Substitutions in a minibinder against Strongyloidea adenylosuccinate synthetase

The binder covers a patch of Strongyloidea adenylosuccinate synthetase made up of several β-strands, a stretch of helix and nearby loops. All structures and outcomes here are predictions, with no measured affinities behind them.

Target sequence: MAPQCIGEYARVFGVVKAYQTRVGTGPFPTELKDVTGDLLQSIGKEVGVTTGRRRRCGWLDLFLLRRSAQINGYTAIALTKLDILDTFKEIKAAVGYRLDGEPLSAPPAQAAAWDRVEVEYKVFPGWESPTVGIRTWDDLPEKCREYVLFIESFIQVPIRWIGVGPDRESLIVRE

Starting minibinder, 79 residues: QFDLEEAAEFVEMIFDLYGIEYTEDYDDDGNLVIRYEDKDGNKKVIIFLESIDANSEKKIKEYREKYDEVIPIYPLYNQ

The first mutant carries F2D and F10I in the binder's first helix. Neither phenylalanine has assignable contacts, since the starting design cannot be placed reliably. Predicted binding is improved, and this becomes the parent sequence. D2 hydrogen-bonds to the backbone of target V49 and T50 and to the T50 side chain, while I10 rests against target V15 and T80. A carboxylate suits a loop offering hydrogen-bond donors, and isoleucine suits a largely nonpolar strand surface, so either could contribute.

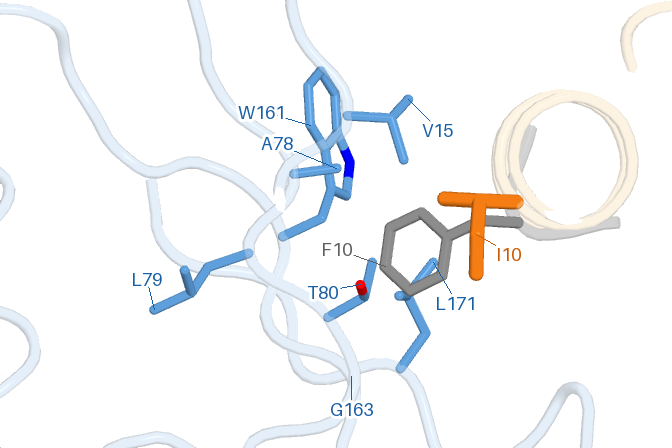
F10I is shown near target V15, A78, T80 and L171, with the old side chain gray, the new one orange and target residues blue. Throughout, dashed lines are the polar contacts of just the one model drawn; a bond that most other predictions lack is treated as absent in the text.

V11M lengthens a helix residue that touches target F13. The mutant ranks higher and is carried forward. Methionine reaches both F13 and V15 of the target, suggesting that its flexible chain covers more nonpolar surface. Binder E6 also gains a salt bridge to target K17.

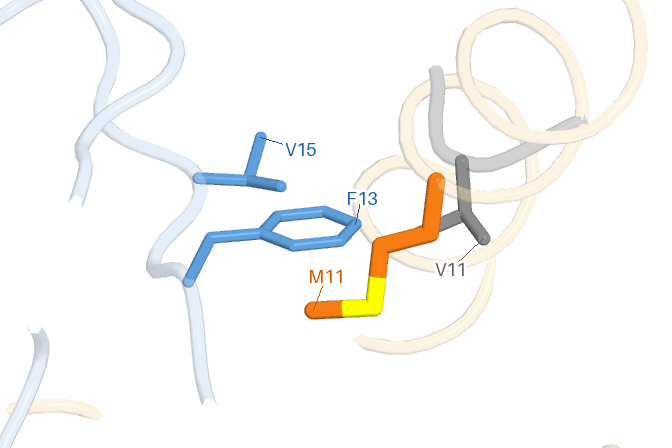
V11M is shown with target F13 and V15.

I10F restores phenylalanine where isoleucine meets target V15 and T80. Predicted binding is sharply reduced, so I10 stays. The ring keeps both partners and adds target A78, G163 and L171, while binder M13 loses target D167. The added contacts bring no net benefit, perhaps because the ring crowds the space between helix and sheet.

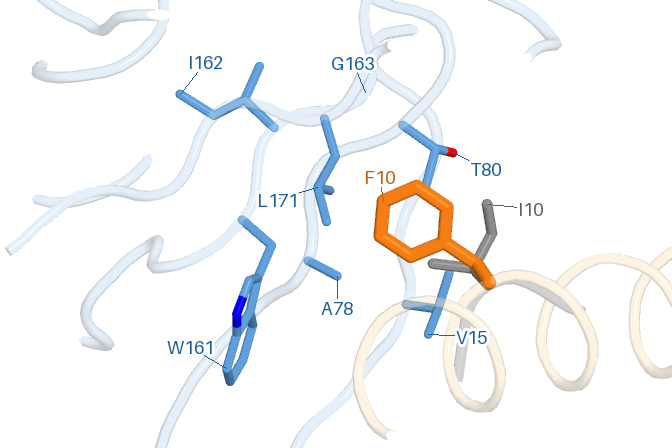
I10F is shown with target V15, A78, T80, G163 and L171.

L76N and Y77F alter the binder's C-terminal loop, where L76 contacts target L64 and Y77 contacts target Q20, R22 and L64. The mutant ranks far lower and is dropped. It has no dependable placement, so the contacts cannot explain the loss or assign it to either substitution.

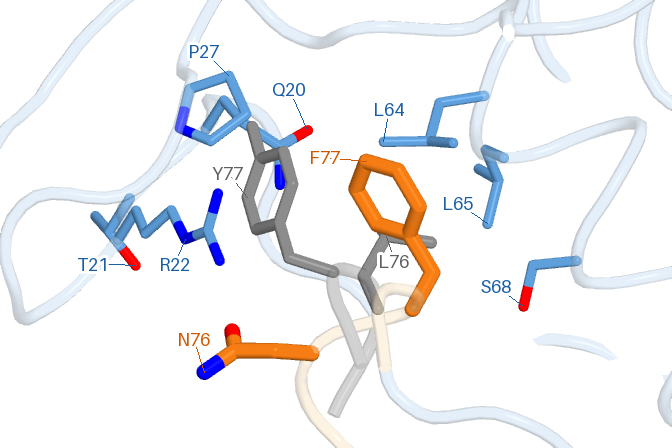
L76N and Y77F are laid onto the earlier pose, near target Q20, R22 and L64.

The next mutant pairs L76N with P72V in the binder's fourth strand. L76 touches target L64, and P72 has no persistent partner. The modelled interface deteriorates, and the parent sequence stands. In a shifted pose, V72 forms backbone hydrogen bonds with target R11 and F13 and touches V12. However, N76 makes no stable contact and binder M11 leaves target F13 and V15, losses that may outweigh the new strand pairing.

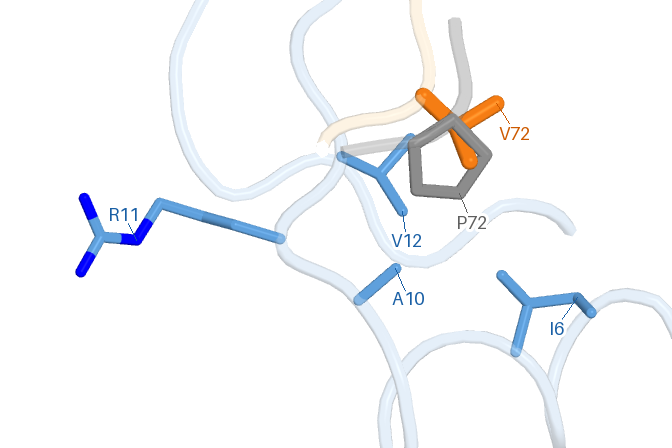
P72V is shown near target R11 and V12, with the old binder laid onto the new pose.

N55I and Y74I replace a loop asparagine with no lasting contact and a fourth-strand tyrosine that grazes target N72. Together they are predicted to boost binding, and both are kept. The pose shifts: I74 pairs its backbone with target F13, lies against target N72 and Y74, and makes a backbone hydrogen bond to that tyrosine. I55 only brushes target Y9. Isoleucine favors strand geometry, making position 74 the likelier contributor, although neither substitution is tested alone.

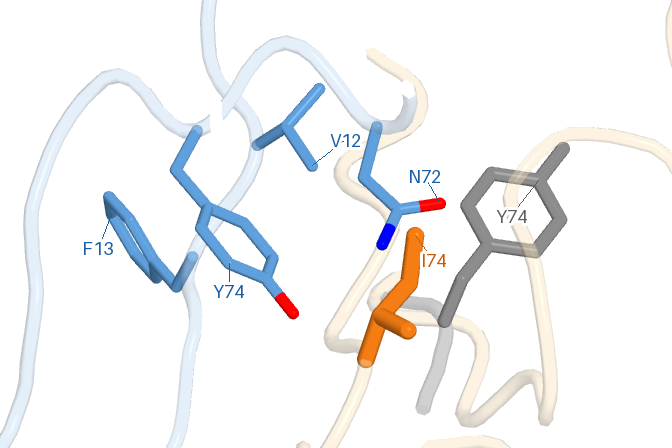
Y74I is shown near target F13, N72 and Y74, with the old binder laid onto the new pose.

S51Q and I55L change loop residues in marginal contact with target N72 and Y9, respectively. This mutant ranks much lower and is discarded. Neither new side chain holds a contact, the pose moves, and binder I52 loses its packing against target Y9 and V12 and its backbone hydrogen bond to N72. The replaced residues may matter indirectly, by shaping the loop that presents I52.

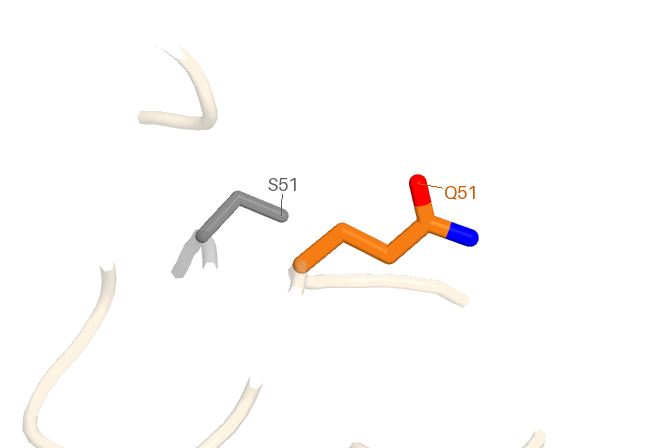
S51Q is shown with the old binder laid onto the new pose and no target residue close enough to draw.

I10V is then combined with L76N. I10 sits against target V15 and T80, while L76 now shares a backbone hydrogen bond with target V15 and touches V16 and L65. The modelled interface improves, giving a new parent sequence. Both replacements keep these contacts, and binder D2 loses a salt bridge to target R55, so the contacts do not explain the gain. Valine may fit more easily where phenylalanine fared poorly. The earlier losses involving L76N may reflect its companion substitutions or the earlier pose.

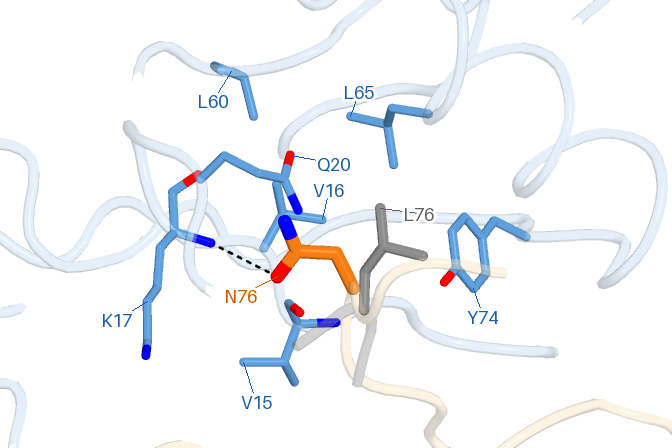
L76N is shown with target V15, V16 and L65.

Y18R and N76R introduce positive charges. Y18 hydrogen-bonds to target W161, and N76 pairs with the backbone of target V15 while touching V16 and L65. Predicted binding is reduced, and neither is retained. R18 gives up the hydrogen bond and lies near target R160, where repulsion is likely. R76 only skims target R22, N72 and Y74, and binder I74 loses its backbone bond to target V15, suggesting that the strand pairing frays.

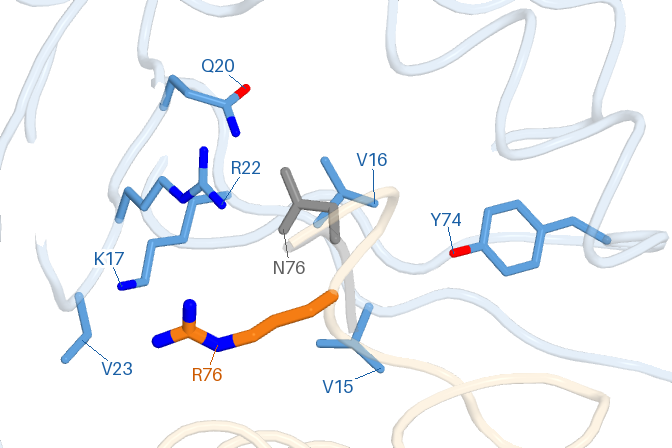
N76R is shown with target V15, V16, R22 and Y74.

D2L and P72I replace the aspartate bonded to target V49 and T50 and a proline that now touches target Y9 and V12 and pairs with F13. The modelled interface deteriorates severely, leaving the parent sequence in place. I72 pairs with target R11 and F13 and contacts A10 and V12, but binder I52 loses target Y9 and V12. L2, whose side chain cannot hydrogen-bond, merely grazes target R55. Either the lost polar anchor or the disturbed packing could be responsible.

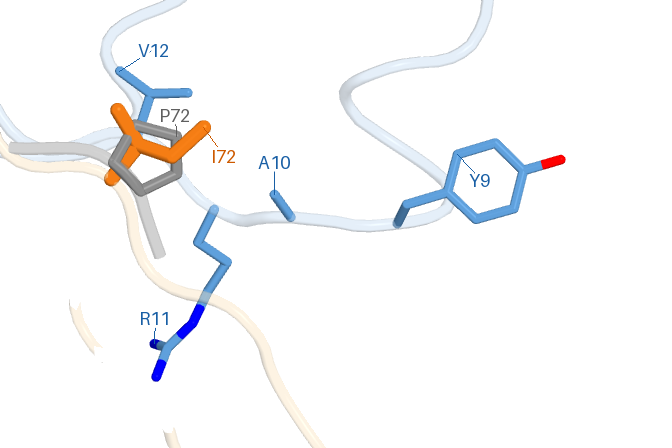
P72I is shown with target Y9, A10, R11 and V12.

Q79D changes the binder's terminal residue, which lightly touches target L64 and S68. Predicted binding is essentially unchanged, and Q79 stays. Aspartate forms a salt bridge with target R22, but at a chain end such a pair may barely repay the cost of shedding water and losing mobility.

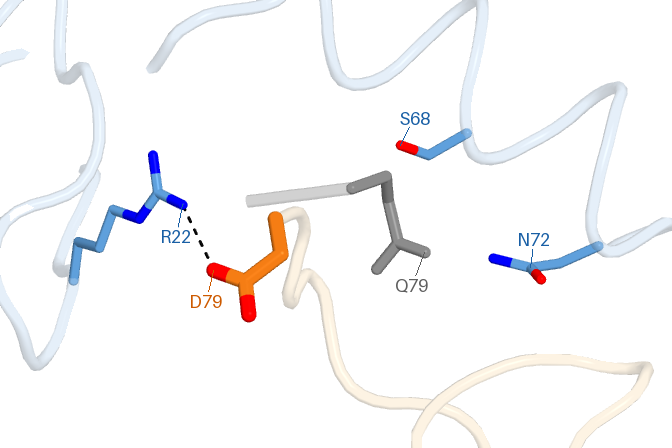
Q79D is shown with target R22, S68 and N72.

I73V trims a strand residue lying against target F13, and Y77F removes the hydroxyl from a tyrosine that now lacks a stable contact. The mutant ranks higher and becomes the parent sequence. V73 retains target F13, which binder M11 also regains. F77 settles against target V15, V16 and K17 with a backbone hydrogen bond to T21, and binder N78 bonds to the backbone of target V23. Better packing at either site could account for the gain.

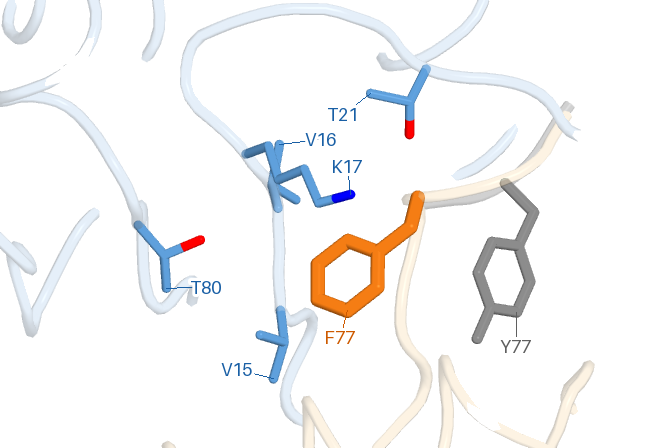
Y77F is shown with target V15, V16, K17 and T21.

F77Y alone returns the hydroxyl to the ring that contacts target V15, V16 and K17. The mutant ranks about level, and F77 is kept. Tyrosine only brushes target T21, and binder N78 loses its bond to target V23. These loop contacts therefore seem dispensable, which points to I73V as the main source of the preceding gain, possibly by making room around target F13.

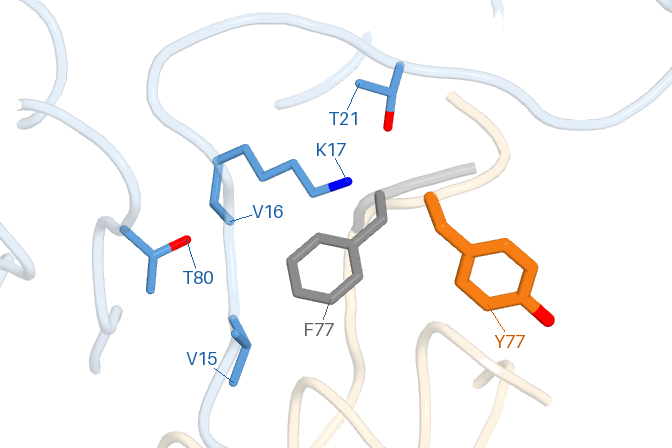
F77Y is shown with target V15, V16, K17 and T21.

R64F replaces a second-helix arginine that touches target Q4 and hydrogen-bonds to the backbone of C5, I6 and E8. The modelled interface is about as favorable as before, and R64 remains. F64 and binder I60 both pick up target Y9, so nonpolar packing may offset the lost hydrogen bonds.

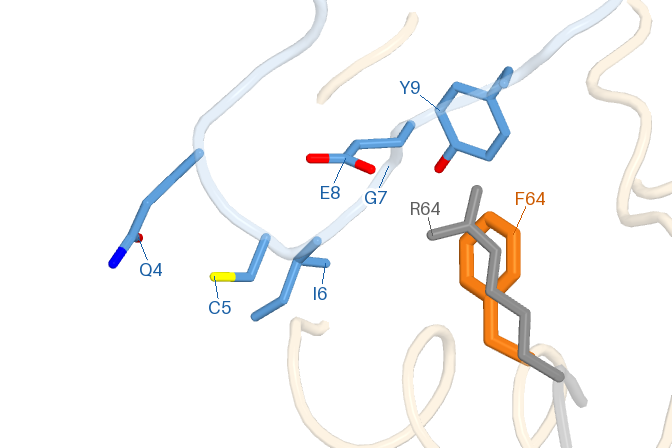
R64F is shown with target Q4, C5, I6, E8 and Y9.

I14F enlarges a helix residue seated on target W161 and L171, while E69R reverses the charge of a glutamate paired with target R11. The combination is predicted to diminish binding greatly and is not adopted. F14 additionally reaches target V173, but binder L17 loses that partner and binder Y18 loses its bond to target W161. R69 touches target A10 and sits close to R11. Crowding and charge repulsion are both plausible, and their effects cannot be separated.

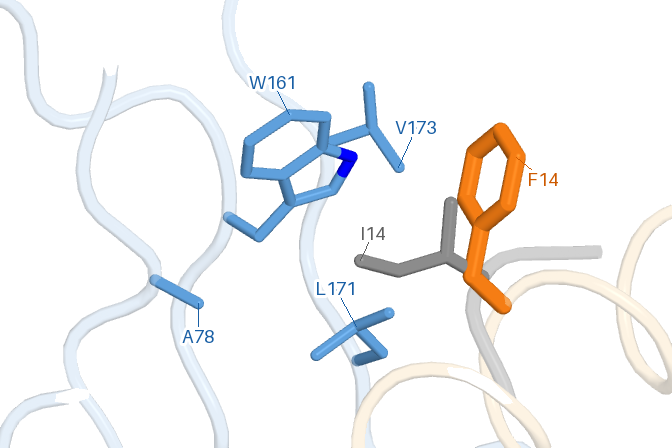
I14F is shown with target A78, W161, L171 and V173.

The best design carries F2D, F10V, V11M, N55I, I73V, Y74I, L76N and Y77F. It ranks far higher than the start and has a confidently predicted interface.

Final sequence: QDDLEEAAEVMEMIFDLYGIEYTEDYDDDGNLVIRYEDKDGNKKVIIFLESIDAISEKKIKEYREKYDEVIPVIPNFNQ

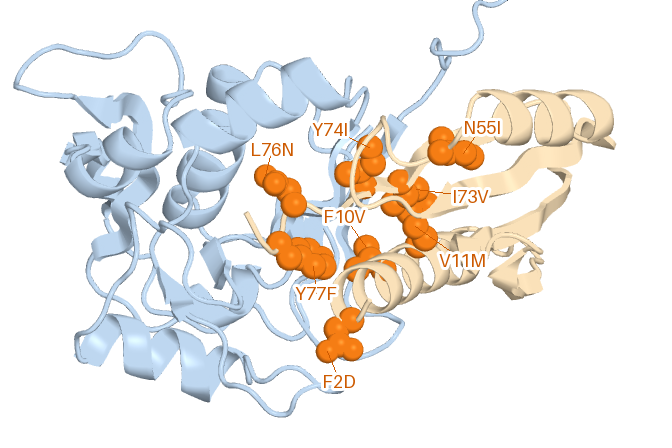
The final complex is shown with the target pale blue, the binder pale orange and side chains that differ from the start as orange spheres.

The predictions favor a binder that lays a helix across the target's nonpolar strand surface and pairs a strand with the backbone of target F13 and V15. On the helix, they favor a compact aliphatic residue at position 10 and methionine at 11, with I14, L17 and Y18 covering target W161, L171 and V173. Acidic residues border this patch: binder D2 accepts hydrogen bonds from target V49 and T50, D3 and E6 pair with target R55, and E12 and D16 with target R168.

Along the binder's strand and the loop after it, the preferred combination is glutamate at 69 facing target R11, proline at 72, β-branched residues at 73 and 74, and a residue at 76 that preserves backbone pairing. Binder I52 adds nonpolar packing against target Y9 and V12, while positions 64, 77 and 79 tolerate the single substitutions tried. The predictions disfavor phenylalanine at 10. On the less certain evidence of paired substitutions, they also disfavor extra bulk at 14, a nonpolar residue at 2, changes that dislodge I52, and arginine beside target R11 or R160.